Scientist: How does a small helical protein grip a surface where greasy side chains lie among polar groups and exposed backbone? That is the problem at this site on a nitroreductase family protein from Aestuariibaculum.

The target sequence is: MNQLELNQTLQSNSKNDKSLTPDEKIEELKRILHLAPSSMNMQPWQFTFVKNKSVKHKLALSSLDHAEKINQADVLIVFSVVENLDSFQLVIEKELPEGLQDLYNNIKNFTSESDLKIWFSKQVYIAFSIALGTAVSLGMHPTPIENIKPEKYIEILNMVDYKPILTLAINFETENDFFESTNKPKTRRCFEDVIININ

The starting minibinder is: SVEDLKNSLKNAVKEEGAAFVLDALPFIFDVVKDSPEGVELAEAFLEVADEIAEDEEDDEEVQEQVEDMQEMLEEFLEENS

This is the structural model for those sequences.
Amino acid sequence: MNQLELNQTLQSNSKNDKSLTPDEKIEELKRILHLAPSSMNMQPWQFTFVKNKSVKHKLALSSLDHAEKINQADVLIVFSVVENLDSFQLVIEKELPEGLQDLYNNIKNFTSESDLKIWFSKQVYIAFSIALGTAVSLGMHPTPIENIKPEKYIEILNMVDYKPILTLAINFETENDFFESTNKPKTRRCFEDVIININ
Amino acid sequence: SVEDLKNSLKNAVKEEGAAFVLDALPFIFDVVKDSPEGVELAEAFLEVADEIAEDEEDDEEVQEQVEDMQEMLEEFLEENS
Repeated sequence: MNQLELNQTLQSNSKNDKSLTPDEKIEELKRILHLAPSSMNMQPWQFTFVKNKSVKHKLALSSLDHAEKINQADVLIVFSVVENLDSFQLVIEKELPEGLQDLYNNIKNFTSESDLKIWFSKQVYIAFSIALGTAVSLGMHPTPIENIKPEKYIEILNMVDYKPILTLAINFETENDFFESTNKPKTRRCFEDVIININ
Repeated sequence: SVEDLKNSLKNAVKEEGAAFVLDALPFIFDVVKDSPEGVELAEAFLEVADEIAEDEEDDEEVQEQVEDMQEMLEEFLEENS
């Protein structure tokens, strides 16, 4: 997906934050994630939206440093990557054009399963970044949480063929906003060490 | 086979377009380059890039993308041949 197509997708989804209900904002976020770009359009991901308080509580107990943020979230989004390549093969055969199916199958002959899954994980982080930006643009308050126990999440969610890698805790209002609750300035690297211009 | 992957890339150009394949090509090569066939794969990817350049002669953006890909593949070949 080129930059224009991505911008058009984001623009069409952020029409008027103030006019959308919380449920409508979540549905818009689902739509954006469904349209997220990936290498060869492989879409090697699964996104689990958790509103159920009992399930969120179980996930919070299985998280290291962020239990309260998960427990208090209005919605927790679990970002997962393909784990079972055999089951993903069926997805490729069903969803991709024949030419891209052939290309995917031939790529597999020259790479390890480990390297292939790293490539897939990069795709999930692209979708995660889009979800984070979209949630902010819709007036929601997202908190990224990477420090999770994937095996416990798999058990609690009865997840099959996918492995969770990070989550996004969504709050509709600011009362538990992570950024506001700290009241500390964020440390930043020197701007010129991070931003390089070639003019 | 390397020939099969090369033909898959050529078919993807026909079906999805040159820009789609050129955007993906560096990442596909990065995924496969450490295989024992890495040199042969680089040569195959160069052949695909050359054909795209020939077929899209009048598209300046495609020409720039192809040149970038050619440079990367040629550098790989110099270091590993």

Colleague: Every structure and binding outcome here is computed, and none is measured.

Scientist: With the starting design as the reference, what does E16I do? In binder helix 1, E16 rests against target L100.

Colleague: It comes out behind in the prediction and is dropped. No reliable binding pose emerges. Isoleucine might seem a natural partner for leucine, but this position may need a flexible side chain with a polar tip.

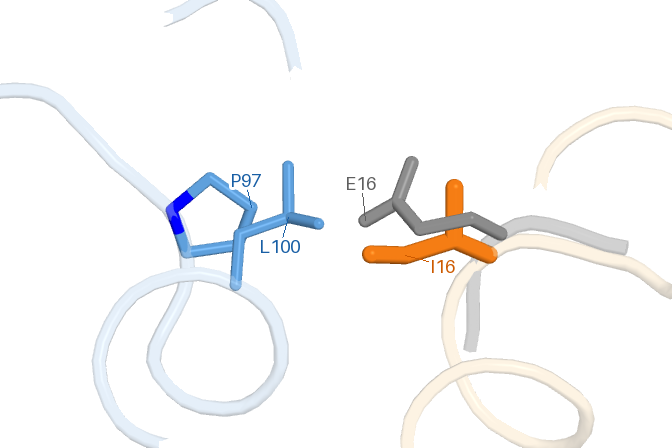
E16I beside target P97 and L100, with the old side chain gray, the new one orange and target residues blue. Throughout, dashed lines are the polar contacts of just the one model drawn; some don't hold up in repeat predictions, and the text doesn't count them.

Scientist: And A24D? That alanine in helix 2 has no consistent target contact.

Colleague: This variant comes out ahead in the prediction and becomes the reference. D24 sits against target S39 and hydrogen-bonds to the M40 backbone. The carboxylate probably helps by satisfying a backbone NH, which a methyl group cannot do.

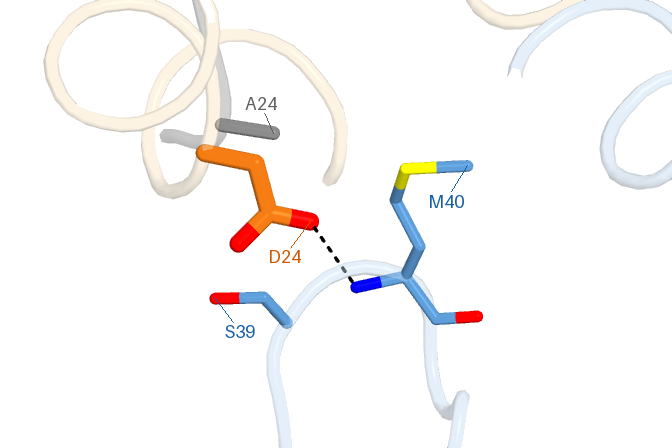
A24D with target S39 and M40.

Scientist: S8 in helix 1 touches target D102 and L103 and hydrogen-bonds to N106. What about S8A?

Colleague: The prediction is about level, so serine stays. Alanine keeps the packing and loses the hydrogen bond, suggesting that the bond adds little.

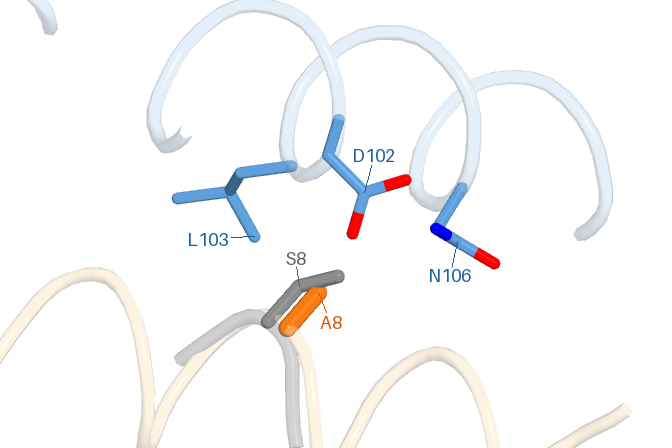
S8A with target D102, L103 and N106.

Scientist: Take I28T+S35D+L41F. I28 in helix 2 meets target M40, I107 and W119, while loop residue S35 and helix 3 residue L41 touch target F110.

Colleague: It falls far behind in the prediction, with no dependable pose, and is discarded. Threonine brings a hydroxyl into a greasy patch, aspartate puts charge beside a ring, and phenylalanine adds bulk. Any of these could be responsible.

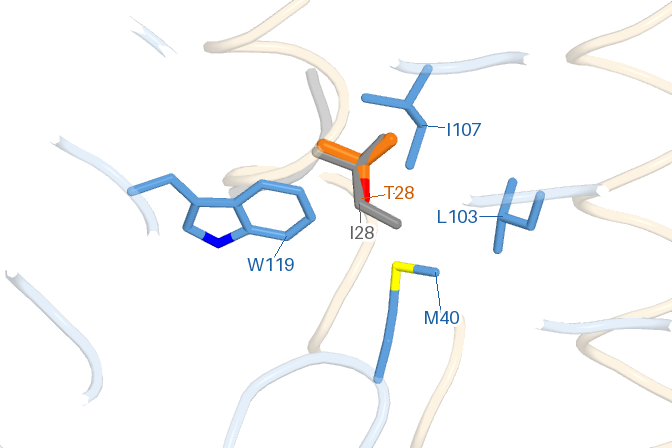
I28T laid onto the reference's pose, with target M40, L103, I107 and W119.

Scientist: How does E16Q+L41I+E64Q fare? E16 lies on target L100, L41 on target F110, and E64 in helix 4 has no steady partner on the target.

Colleague: The prediction puts it ahead, and all three swaps carry forward. Q16 and I41 keep the old partners, and Q64 stays off the interface. Binder E15 gains packing on target P97 and a hydrogen bond to the L100 backbone. Glutamine retains the length and polar tip that isoleucine lacked, which may suit position 16, but no single swap can take the credit.

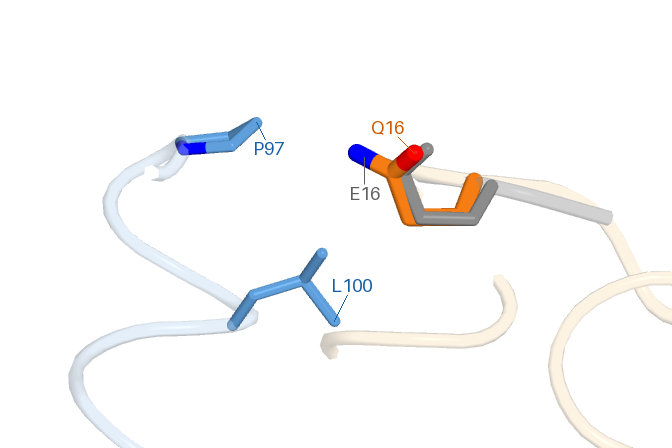
E16Q with target P97 and L100.

Scientist: What about F27A, where the helix 2 phenylalanine only grazes target W119?

Colleague: That comes out ahead in the prediction and is the new reference. Alanine also just brushes W119, so the contacts don't explain the gain. Perhaps losing the ring lets the helix settle more comfortably.

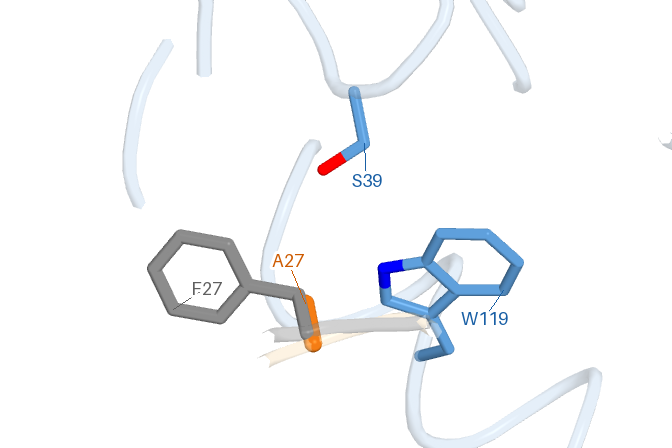
F27A with target S39 and W119.

Scientist: Consider V31L+Q65M. V31 in helix 2 touches target T111 and W119, and its backbone hydrogen-bonds to T111. Q65 in helix 4 has no lasting target contact.

Colleague: It is roughly even in the prediction, and the reference stands. L31 keeps those interactions and also reaches target I107, D115 and L116, while M65 remains out of contact. Touching more of the target need not improve predicted binding.

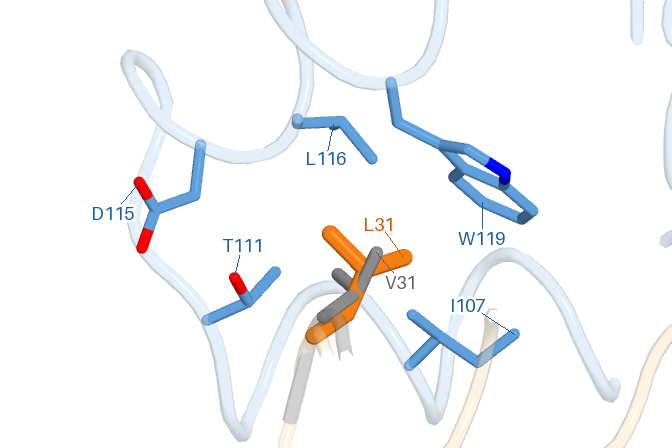
V31L with target I107, T111, D115, L116 and W119.

Scientist: And A49L+I52V? Both sit in helix 3, without regular target contacts.

Colleague: The pair moves ahead in the prediction, and both are kept. Neither new residue engages the target, though binder L5 picks up a contact with target I107 that it also had at the start. Repacking within the binder may adjust how helix 1 sits, but that is an inference about the pair.

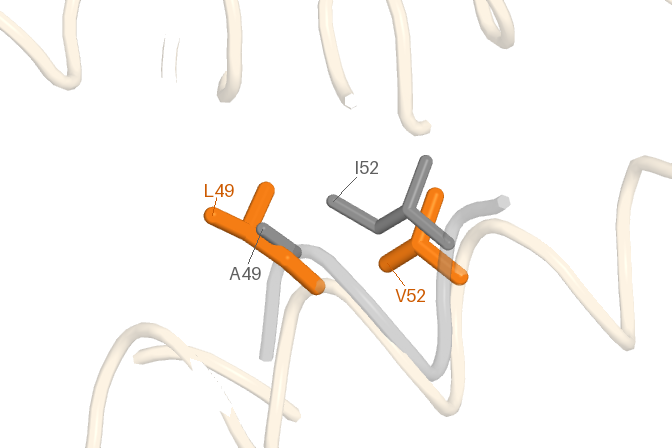
A49L+I52V, with no target residue close enough to be drawn.

Scientist: V32 in helix 2 nestles against target I107 and F110. What happens with V32L?

Colleague: It comes out behind in the prediction, so valine remains. Leucine touches the same residues, leaving no obvious explanation in the contacts. Its longer shape may fit less well between them.

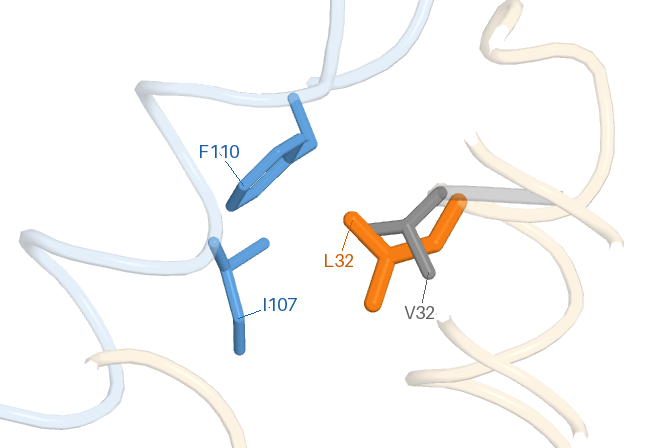
V32L with target I107 and F110.

Scientist: How about D4T+L5N+V31L? In helix 1, D4 skims target N106, and L5 lies across N106, I107 and F110. V31 has its contacts with target T111 and W119.

Colleague: The prediction leaves it far behind, and none is adopted. No convincing pose forms. V31L was tolerated in an earlier combination, so suspicion falls on helix 1, especially the polar asparagine replacing a leucine against greasy partners. This variant cannot isolate that effect.

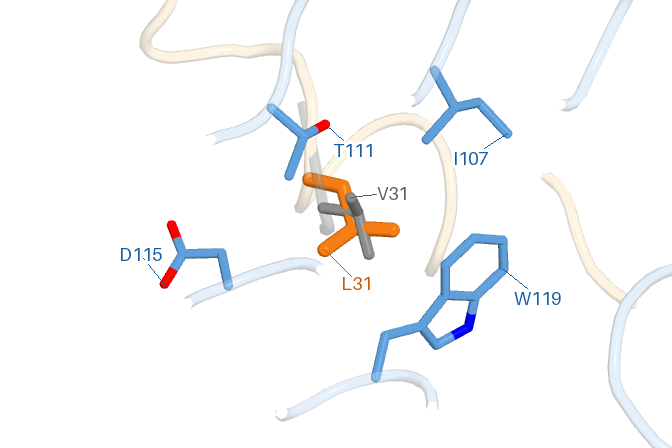
V31L with target I107, T111, D115 and W119.

Scientist: A12 in helix 1 lightly touches target G99, L100 and L103. What does A12F give?

Colleague: A variant far behind in the prediction, so alanine stays. The ring packs against all of those and target M40. Binder D4, Q16 and D24 gain contacts too, but binder E15 loses its hydrogen bond to the target L100 backbone, and Q16 and F20 lose their packing on L100. The ring probably acts as a wedge, displacing its neighbours.

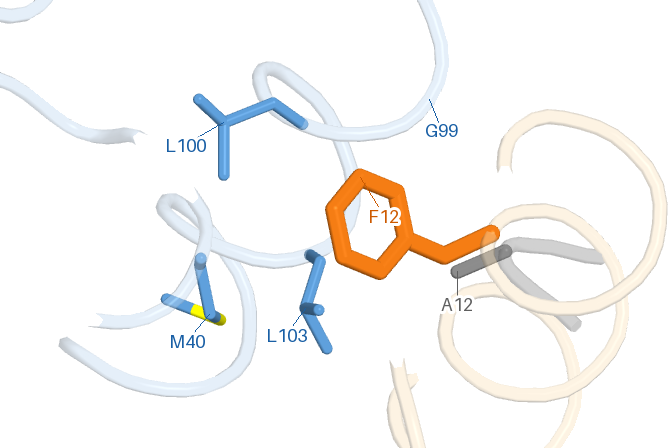
A12F with target M40, G99, L100 and L103.

Scientist: What of E15D+E37D? E15 in helix 1 rests on target P97 and hydrogen-bonds to the backbone of E98, G99 and L100. Loop residue E37 touches target F110.

Colleague: This one trails the reference in the prediction and is set aside. D37 still meets F110, but D15 merely brushes G99. Aspartate has the same charge with a shorter reach, so the lost backbone bonds are the likely cause, though E37D may contribute.

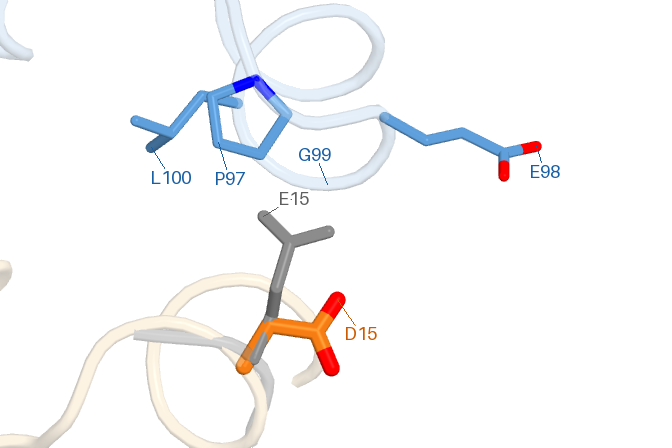
E15D with target P97, E98, G99 and L100.

Scientist: And L5K alone, replacing the leucine that lies on target N106, I107 and F110?

Colleague: It comes out far behind in the prediction, without a credible pose, and leucine is retained. Burying a charge against that largely nonpolar surface is probably costly. This also fits the suspicion about L5N.

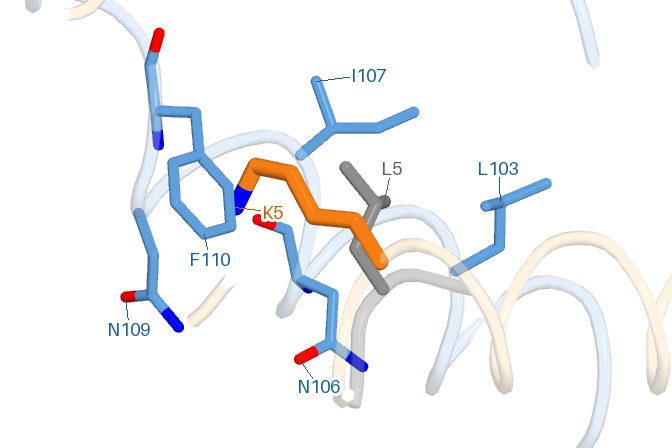
L5K laid onto the reference's pose, with target L103, N106, I107, N109 and F110.

Scientist: How does S8A do on the present reference? S8 still touches target D102 and L103 and hydrogen-bonds to N106.

Colleague: Again the prediction is essentially unchanged, and serine is kept. A8 packs against the same residues without the hydrogen bond, and binder E15 loses its bond to the target E98 backbone. Either small side chain seems adequate.

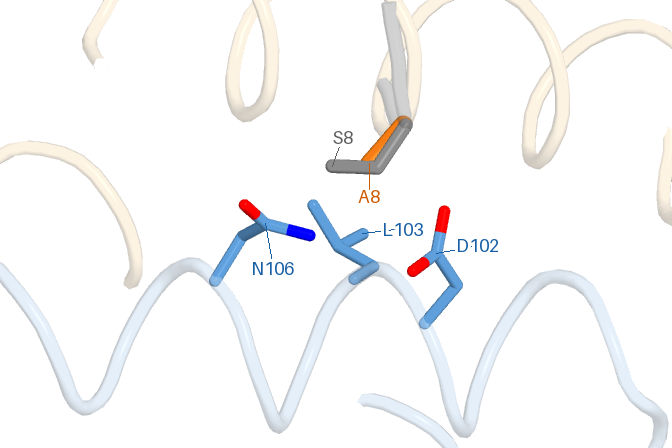
S8A with target D102, L103 and N106.

Scientist: What about I28L? The isoleucine contacts target M40, I107 and W119.

Colleague: It lands behind in the prediction, so isoleucine stays. Leucine holds on to M40 and W119 but loses I107. The two are equally large, so the position of the branch probably matters.

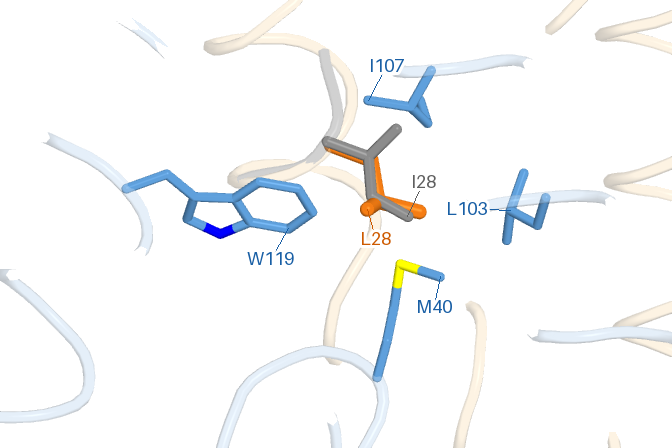
I28L with target M40, L103, I107 and W119.

Scientist: Which design is best overall?

Colleague: The one carrying E16Q+A24D+F27A+L41I+A49L+I52V+E64Q. It comes out far ahead of the start in the prediction, with a confidently modelled interface in which binder D23 and D24 also hydrogen-bond to the target M1 backbone.

Its sequence is: SVEDLKNSLKNAVKEQGAAFVLDDLPAIFDVVKDSPEGVEIAEAFLEVLDEVAEDEEDDEEVQQQVEDMQEMLEEFLEENS

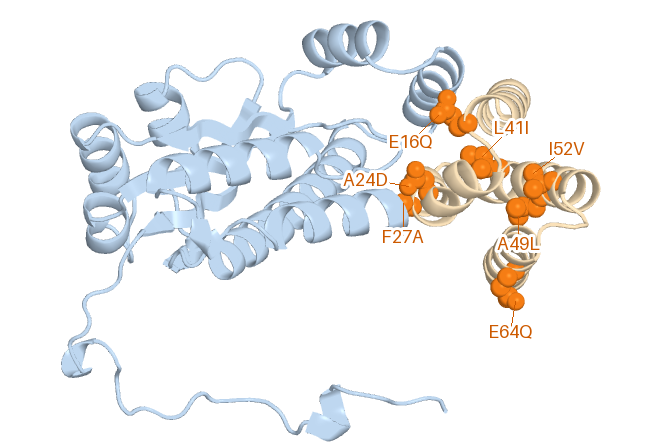
The whole final complex, with the target pale blue, the binder pale orange and side chains that differ from the start as orange spheres.

Scientist: So what does this target want from a binder?

Colleague: The predictions favor closely fitted nonpolar side chains on the patch formed by target M40, I107, F110 and W119: leucine at binder position 5, isoleucine at 28 and valine at 32. Binder V2 and I41 also cover target F110, while L9 meets target L103 and F20 meets M40 and L100.

Around that patch, they favor carboxylates that reach the target's backbone, with aspartate at binder position 24 and probably the longer glutamate at 15. Alanine suits positions 12 and 27, position 8 accepts serine or alanine, and 16 seems to prefer a flexible polar residue.

They argue against charge at binder position 5, a large ring at 12, isoleucine at 16, and leucine at 28 or 32, however conservative those leucine swaps look.